Client: A single histidine sits among the leucines, serines and acidic residues of this site on a MafI family immunity protein from Arthrobacter. What does an antibody Fv need in order to fit there?

The target is: MIAFPYSDEQRALISAAIVESGFSVGEVWLHYFSLSGDVDEYEVEAYLTGIMQLPQSECNLLALAVNELIDELPPRRRAPFSDDLLKAHTGAREIGKA

The starting design is: VH: QVQLQESGPGLVKPSETLSLTCTVSGFSISKYNLHWVRQAPGKGLEWLGVIYINGKTTYNTPFTSRLTISVDTSKNQFSLKLSSVTAADTAVYYCARGRSLRLDHWGQGTLVTVSS VL: EIVLTQSPDFQSVTPKEKVTITCRASQSVSKRLHWYQQKPDQSPKLLIKHASTLESGIPSRFSGSGSGTDFTLTINSLEAEDAATYYCQQQLGKLMTFGQGTKLEIK

Co-folded model of the target and the binder:
């Protein structure tokens, strides 16, 4: 069996994603646990700091947990074109009668 | 582009095993948790279980002894087996993609009838 | 197990009306409550996530609110195409559950 040659790079990129997201390791671990993760929070923290390795399947599950949390962050504000504003006002909520 | 499609026999005899396959496209099956949900005719949605990307499963309590969910990554498929079926297992069966503890894409559903 | 109880089970509605559907959880689910729409003979479709955030492509006449145990789905000017069954769903732990459904029909 050939070891995954990019395990250190994966760990570094997961760590960077967590830092950039603003989530704590505890928040990440809790979500990872809800996805059936097997590794405790102290071991996850040790993995992220490079002290220990995890099975590849757990690293991937941790990555999924991070990405799902990132996906729930508010989208960045985008600037409207005039057409976007025209559509928004013509699509405004109608006042109905009962 | 994200698509899920259920397939399998529409008629199953009582006491036998119901077996379904979900074929997916437009996403990597190895990056999402994958679910089965069913709906008896005229009834509500009933969650059956999930398979996680680490290969573990969680099954809804009534099904823990009868349900098996498995994945075949090479075929981009995952499957359901429900043993010892009765007429109460007659339903439309859906496969669905999990994302952030909700189901963001669903298959079209397939009706399975349990009848002697 | 967390039980989700919807109200009403069924409602006959007139186009252009404001319609309100409720979902009550047997224990707090914070904002982890999601809504699905199922039109006749179709698969369910995710409508609202995290109590109040519309899924992409969902019309703005739909809105959701609530936190904890009491949640509301509102349709602010019913269209004929909104005749469907609506389900709330949660997963606080490892078990996912759905409400029993609320069927809306056009008068």
């Amino acid at each position: 069996m050939i070891a995954f040659p990019y395990s250190d790079e994966q760990r570094a990129l997961i760590s960077a994603a967590i830092v950039e997201s603003g989530f704590s390791v505890g928040e990440v671990w809790l979500h990872y646990f809800s996805l059936s993760g097997d590794v405790d929070e102290y071991e996850v923290e040790a993995y992220l700091t490079g002290i220990m390795q995890l099975p590849q399947s757990e690293c991937n599950l941790l990555a999924l947990a991070v990405n799902e949390l990132i996906d729930e962050l508010p989208p960045r504000r985008r600037a409207p074109f005039s057409d976007d504003l025209l559509k928004a006002h013509t699509g405004a909520r109608e006042i109905g009668k009962a | 582009q994200v698509q899920l499609q259920e397939s399998g026999p529409g008629l199953v005899k009582p006491s036998e095993t119901l077996s379904l396959t979900c074929t997916v496209s437009g996403f990597s099956i190895s990056k999402y948790n994958l679910h089965w949900v069913r709906q008896a005719p005229g009834k509500g949605l009933e969650w059956l279980g999930v398979i996680y990307i680490n290969g573990k499963t969680t099954y809804n309590t009534p099904f823990t002894s009868r349900l098996t969910i498995s994945v075949d990554t090479s075929k981009n498929q995952f499957s359901l087996k429900l043993s010892s079926v009765t007429a109460a297992d007659t339903a439309v069966y859906y496969c669905a993609r999990g994302r952030s503890l909700r189901l963001d894409h669903w298959g079209q559903g397939t009706l399975v009838t349990v009848s002697s | 197990e967390i039980v989700l109880t919807q109200s009403p089970d069924f409602q006959s509605v007139t186009p252009k009306e404001k319609v309100t559907i409720t979902c009550r959880a047997s224990q707090s689910v914070s904002k982890r409550l999601h809504w699905y729409q199922q039109k006749p003979d179709q698969s369910p479709k995710l409508l609202i996530k995290h109590a109040s955030t519309l899924e992409s492509g969902i019309p703005s006449r739909f809105s959701g609110s609530g936190s904890g145990t009491d949640f509301t789905l509102t349709i602010n000017s019913l269209e004929a195409e909104d005749a469907a069954t609506y389900y709330c769903q949660q997963q606080l732990g490892k078990l996912m559950t759905f409400g029993q459904g609320t069927k809306l029909e056009i008068k």

Consultant: Every structure and effect here comes from a computed model of the interface, not from measurement. Binder residues carry the label VH or VL, and all others are the target's. Numbering is sequential along each chain, with no antibody scheme. Each step is compared with the baseline, the best design so far.

Client: Is VH K31T likely to hurt the interaction?

Consultant: No, it is predicted to stay about the same. VH Lys31, in CDR-H1, only grazes Leu64, and threonine does likewise. The starting design remains the baseline.

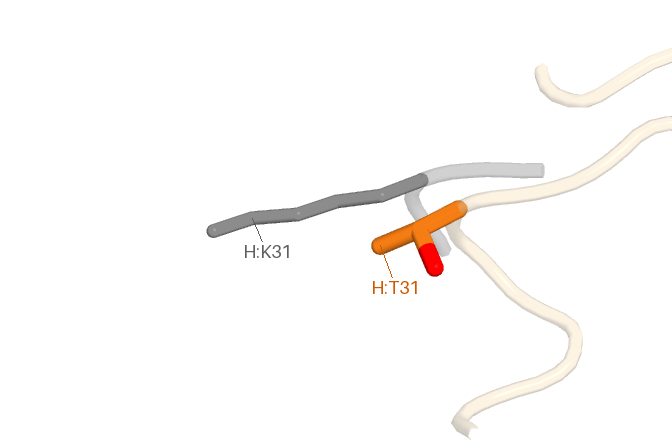
VH K31T, with the old side chain gray and the new one orange; target residues, blue in the close-ups, are too distant to appear here. Each close-up shows one of several predicted models, with close polar atoms joined by dashes; the text follows the consensus of the predictions, so the two can differ.

Client: Does VH R102A give better affinity than the baseline has?

Consultant: No, predicted affinity is about equal, so the arginine stays. VH Arg102, in CDR-H3, forms a salt bridge with Glu72 that alanine gives up. The bridge may be worth little, or new hydrogen bonds from VH Asn54 to Ser36 and VL Arg32 to Ser34 may compensate.

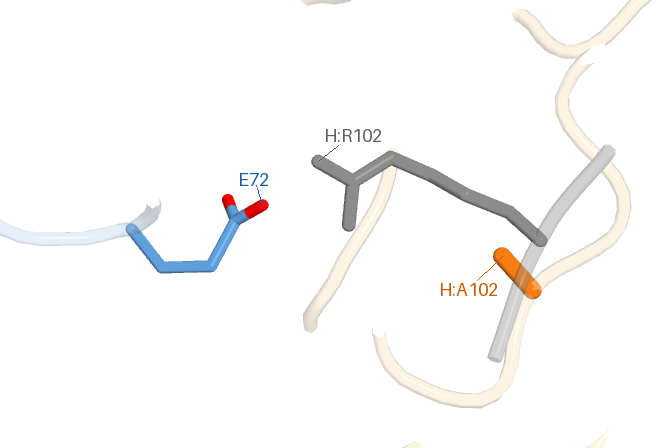
VH R102A beside target Glu72.

Client: Say what VH Y52F does to the interaction.

Consultant: It tightens the modelled interaction and becomes the baseline. This CDR-H2 ring rests against Leu35 and Ser36 with or without its hydroxyl. Elsewhere, the VL Leu92 backbone gains a hydrogen bond to Ser34 and VL Lys94 meets Ser36, while VH Ile53 leaves Asn60. Removing a polar group near a leucine plausibly lets this stretch of the target settle closer to VL.

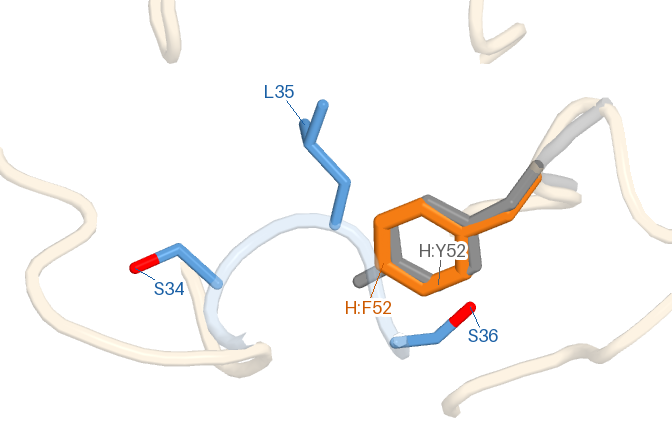
VH Y52F with target Ser34, Leu35 and Ser36.

Client: Pick the word for binding with VH F52Y/I53V/R102G plus VL K94R: stronger or weaker?

Consultant: Weaker, by prediction, so the set is dropped. VL Arg94, in CDR-L3, gains hydrogen bonds to the Phe33 and Gly37 backbones and a salt bridge with Asp38. But VH Val53 loses Leu61 and scarcely reaches Leu64, VH Gly102 loses the Glu72 bridge, and VH Tyr52 undoes the previous gain. The new polar contacts apparently cannot cover those losses, though this step cannot apportion the blame.

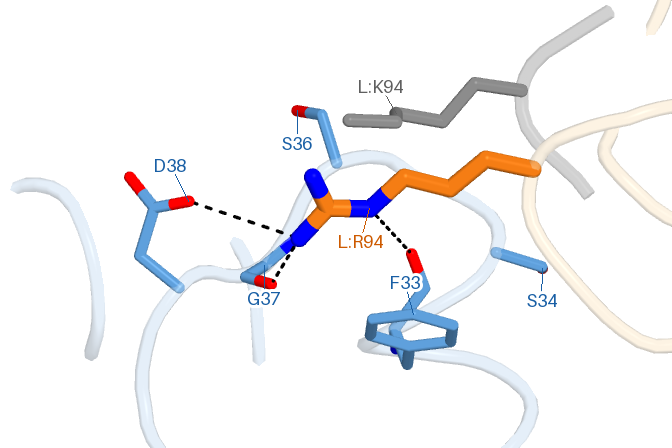
VL K94R with target Phe33, Ser34, Ser36, Gly37 and Asp38.

Client: Should I expect VL L92D to hurt?

Consultant: No, the computed interaction is much the same, and the baseline stands. VL Leu92 bonds to Ser34 through its backbone, whereas aspartate finds no lasting contact. VH Leu101 also slips off Ser34, while VH Asn54 gains a hydrogen bond to Glu58, so the changes may cancel.

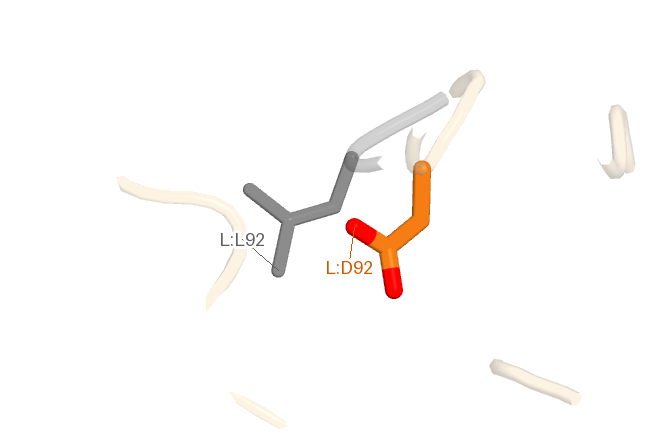
VL L92D, with no target residue near enough to draw.

Client: Does VH L101D improve affinity over the baseline?

Consultant: No, predicted affinity is far poorer, and leucine stays. VH Leu101, in CDR-H3, lies against the site's histidine, His31, and against Ser34. With aspartate, the binder has no reliable placement. A likely reason is that the mutation removes nonpolar packing and brings a negative charge near the acidic helix bearing Glu68 and Glu72.

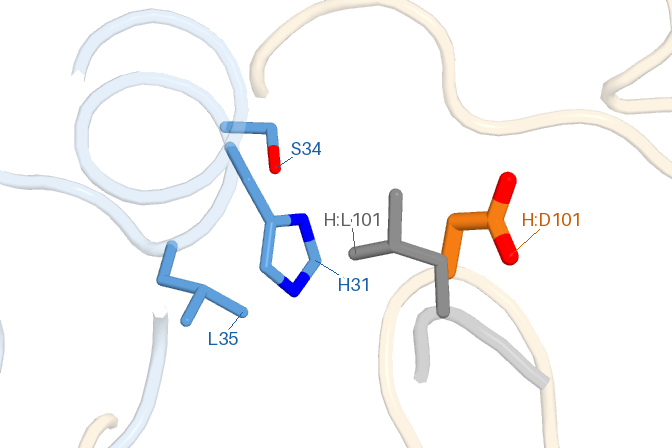
VH L101D with target His31, Ser34 and Leu35.

Client: What does VH N33Y/F52T/I53V with VL K94H do to the interaction?

Consultant: It loosens it greatly in the prediction, and none of it is kept. In the baseline, VH Asn33 skims Leu35 and Leu64, VH Phe52 and VH Ile53 cover Leu35, Leu61 and Leu64 between them, and VL Lys94 touches Ser36. The variant's position is too uncertain to read contacts from. Reshaping so much around the leucine patch may spoil the fit, but no one mutation can be singled out.

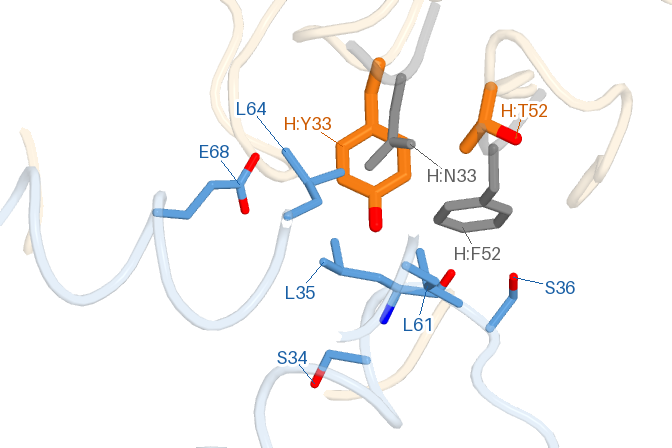
VH N33Y/F52T, laid onto the earlier design's pose, with target Ser34, Leu35, Ser36, Leu61, Leu64 and Glu68.

Client: And VH I53V alone: stronger or weaker binding?

Consultant: Weaker, as modelled, so isoleucine stays. VH Ile53 spans Leu61 and Leu64, while valine, one carbon smaller, reaches only Leu64. The VL Leu92 bond to Ser34 and some packing on Ser36 and Glu72 go too. Covering both leucines seems to matter, which may explain part of the decline in the two sets containing this mutation.

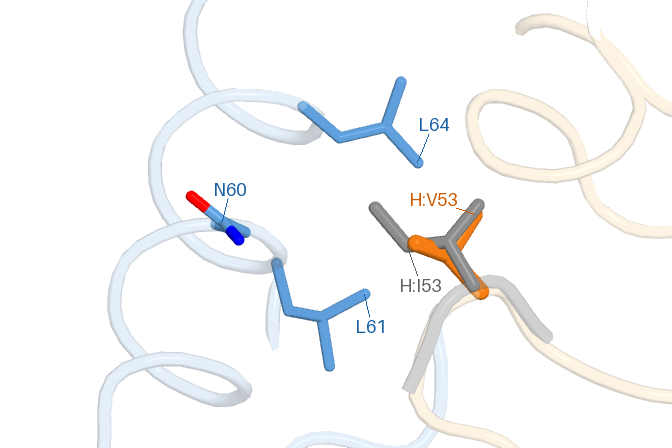
VH I53V with target Asn60, Leu61 and Leu64.

Client: Is VH S100N likely to do harm?

Consultant: No, the interaction is expected to hold about level, and serine stays. Both residues bond to Glu68 through their own backbone. Asparagine gives up the serine's hydrogen bond to Glu72 but adds packing on Glu68 and a bond to its backbone, apparently an even trade.

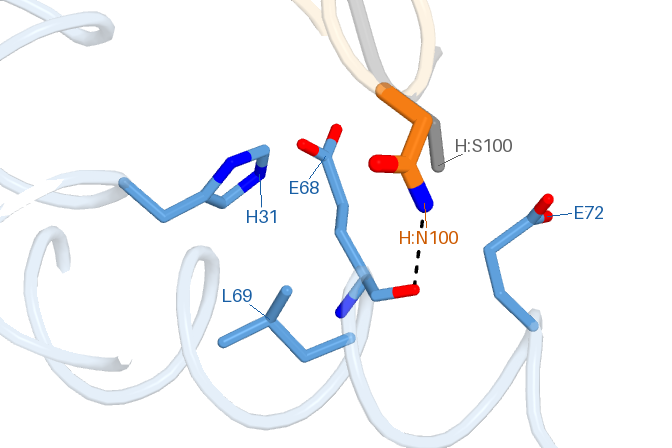
VH S100N with target His31, Glu68, Leu69 and Glu72.

Client: Does VH R99Y give better affinity than the baseline?

Consultant: Yes, predicted affinity is better, and this becomes the baseline. VH Arg99, in CDR-H3, offers only a salt bridge with Asp71. Tyrosine lies along Leu64, Glu68 and Asp71, and hydrogen-bonds to Asp71 and the Asn67 backbone. Elsewhere, contacts with Asn60 and Glu58 appear and two with Ser34 vanish. Acidic as this helix is, a broad ring with a polar tip seems to suit it better than a positive charge here.

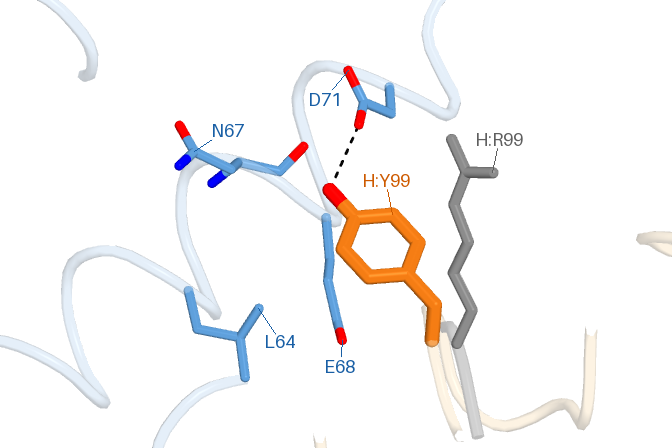
VH R99Y with target Leu64, Asn67, Glu68 and Asp71.

Client: Tell me what VH N33M/F52L/I53L/Y99D does to the interaction.

Consultant: It loosens the predicted interaction severely and is discarded. No dependable arrangement emerges, so the new contacts are unknown. VH Asp99 removes the ring and would put a negative charge by Glu68 and Asp71, while the other three mutations alter the shapes facing the target's leucines. Either change, or both, could be responsible.

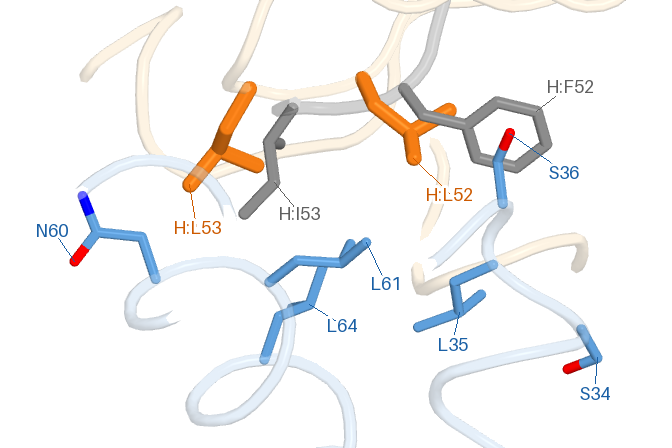
VH F52L/I53L, laid onto the earlier design's pose, with target Ser34, Leu35, Ser36, Asn60, Leu61 and Leu64.

Client: Which word fits binding with VH V50Q/F52S/N54S/L101V: stronger or weaker?

Consultant: Stronger, by prediction, and all four mutations enter the baseline. VH Val50 has no regular contact, but glutamine rests on Leu35 and hydrogen-bonds to Ser36 and the Ser34 backbone. VH Ser52 touches Leu61 instead of Leu35 and Ser36. VH Ser54 gives up a bond to the Ser36 backbone, keeps Glu58 and Leu61, and adds Ser57. VH Val101 still meets His31.

Around them, VH Asn33 bonds to the Leu35 backbone and VH Lys56 gains a salt bridge with Glu58, though VH Tyr99 loses Leu64 and Asn67. Removing the VH Phe52 ring may make room for polar groups to reach the backbone at the end of the target's helix, but the credit belongs to the whole set.

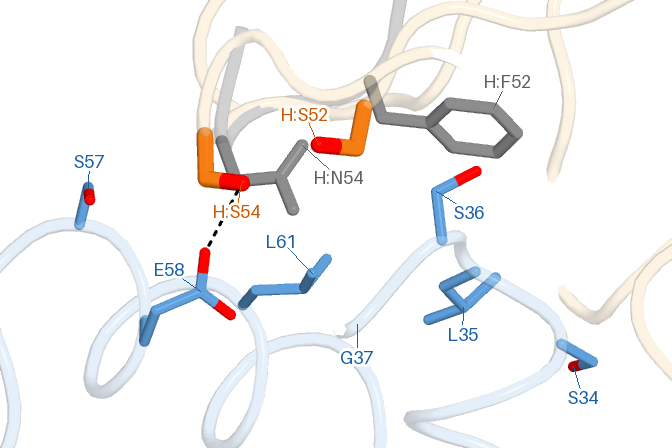
VH F52S/N54S with target Ser34 through Gly37, Ser57, Glu58 and Leu61.

Client: Is VH Q50Y/Y99R with VL Q91S/G93Y likely to hurt?

Consultant: Yes, it is predicted to hurt badly, so the baseline holds. The set replaces VH Gln50 and VL Gln91, both bonded to the Ser34 backbone, and takes the VH Tyr99 ring off Glu68 and Asp71. It also adds bulk where VL Gly93 just brushes Ser34. Lost bonds and crowding are plausible causes, but the variant cannot be placed firmly enough to tell.

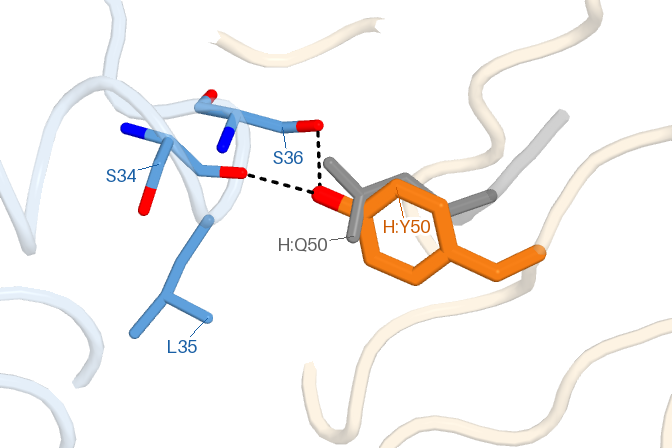
VH Q50Y with target Ser34, Leu35 and Ser36.

Client: Does VH R102G alone give better affinity?

Consultant: No, computed affinity is far poorer, and arginine stays. Direct contacts do not explain it, since neither VH Arg102 in this baseline nor the glycine steadily touches the target. Yet the binder shifts: VH Val101 leaves His31, and Glu72 loses its hydrogen bond from VH Ser100 and its salt bridge with VL Arg32. Since alanine is tolerated in the starting design, glycine may make CDR-H3 too flexible, although the two backgrounds differ.

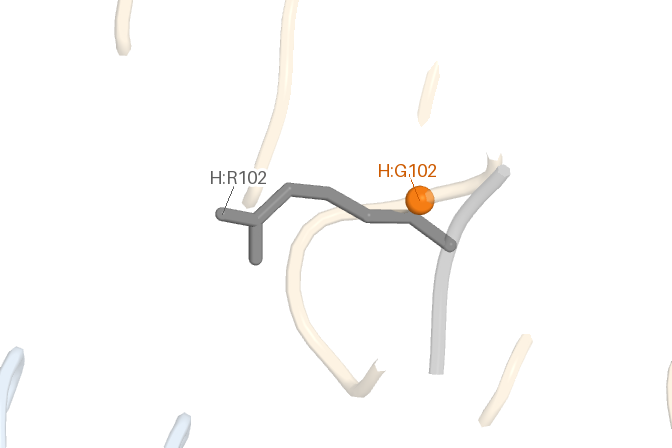
VH R102G, with the old binder laid onto the new pose and no target residue close enough to draw.

Client: Say what VL Q91F does to the interaction.

Consultant: It loosens the modelled interaction sharply and is not kept. VL Gln91, in CDR-L3, hydrogen-bonds to the Ser34 backbone. Phenylalanine cannot make that bond and hardly reaches Ser34. A new bond from the VL Gly93 backbone to Ser34 does not make up the loss, which suggests this spot suits an amide better than a bulky nonpolar ring.

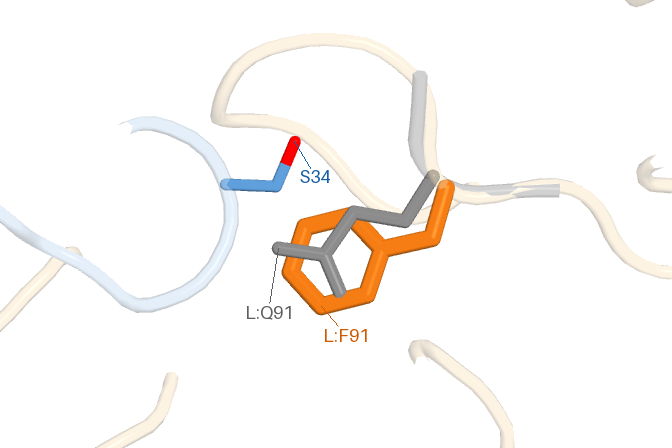
VL Q91F beside target Ser34.

Client: Which design comes out best overall?

Consultant: The one carrying VH V50Q/Y52S/N54S/R99Y/L101V relative to the start, with VL unchanged. It is predicted to bind far better than the starting design, and its interface is modelled with confidence.

Its sequence is: VH: QVQLQESGPGLVKPSETLSLTCTVSGFSISKYNLHWVRQAPGKGLEWLGQISISGKTTYNTPFTSRLTISVDTSKNQFSLKLSSVTAADTAVYYCARGYSVRLDHWGQGTLVTVSS VL: EIVLTQSPDFQSVTPKEKVTITCRASQSVSKRLHWYQQKPDQSPKLLIKHASTLESGIPSRFSGSGSGTDFTLTINSLEAEDAATYYCQQQLGKLMTFGQGTKLEIK

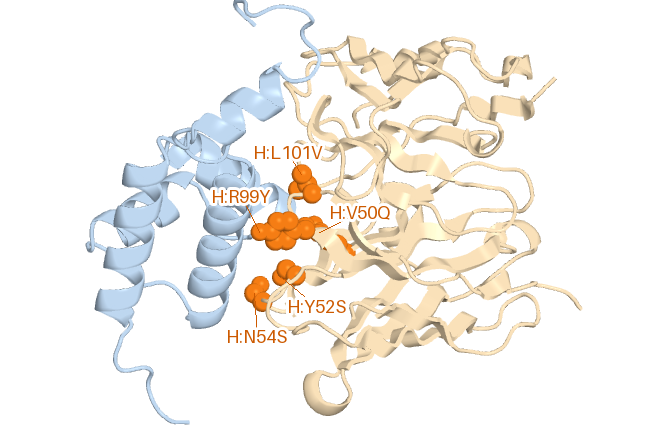
The whole final complex, target pale blue and binder pale orange, with side chains that differ from the start as orange spheres.

Client: So what does this target want from a binder?

Consultant: The predictions favor polar partners for Ser34 through Ser36: amides at VH Asn33, VH Gln50 and VL Gln91 that reach the target's backbone, with VH Thr58 bonding to Ser36. Over Leu61 and Leu64 they favor the full reach of VH Ile53, flanked by small VH Ser52 and VH Ser54, at least alongside VH Gln50. His31 takes a nonpolar side chain, leucine or valine, at VH position 101.

Along the acidic helix, they favor the VH Tyr99 ring on Glu68 and Asp71, with serine or asparagine at VH position 100. Positive charges sit at VH Lys56, facing Asp38 and Glu58, and at VL Arg32, facing Glu72.

They disfavor aspartate at VH position 101, valine at VH position 53 and phenylalanine at VL position 91. They also disfavor glycine at VH position 102, where a residue with no steady hold on the target may still support the loop that has one.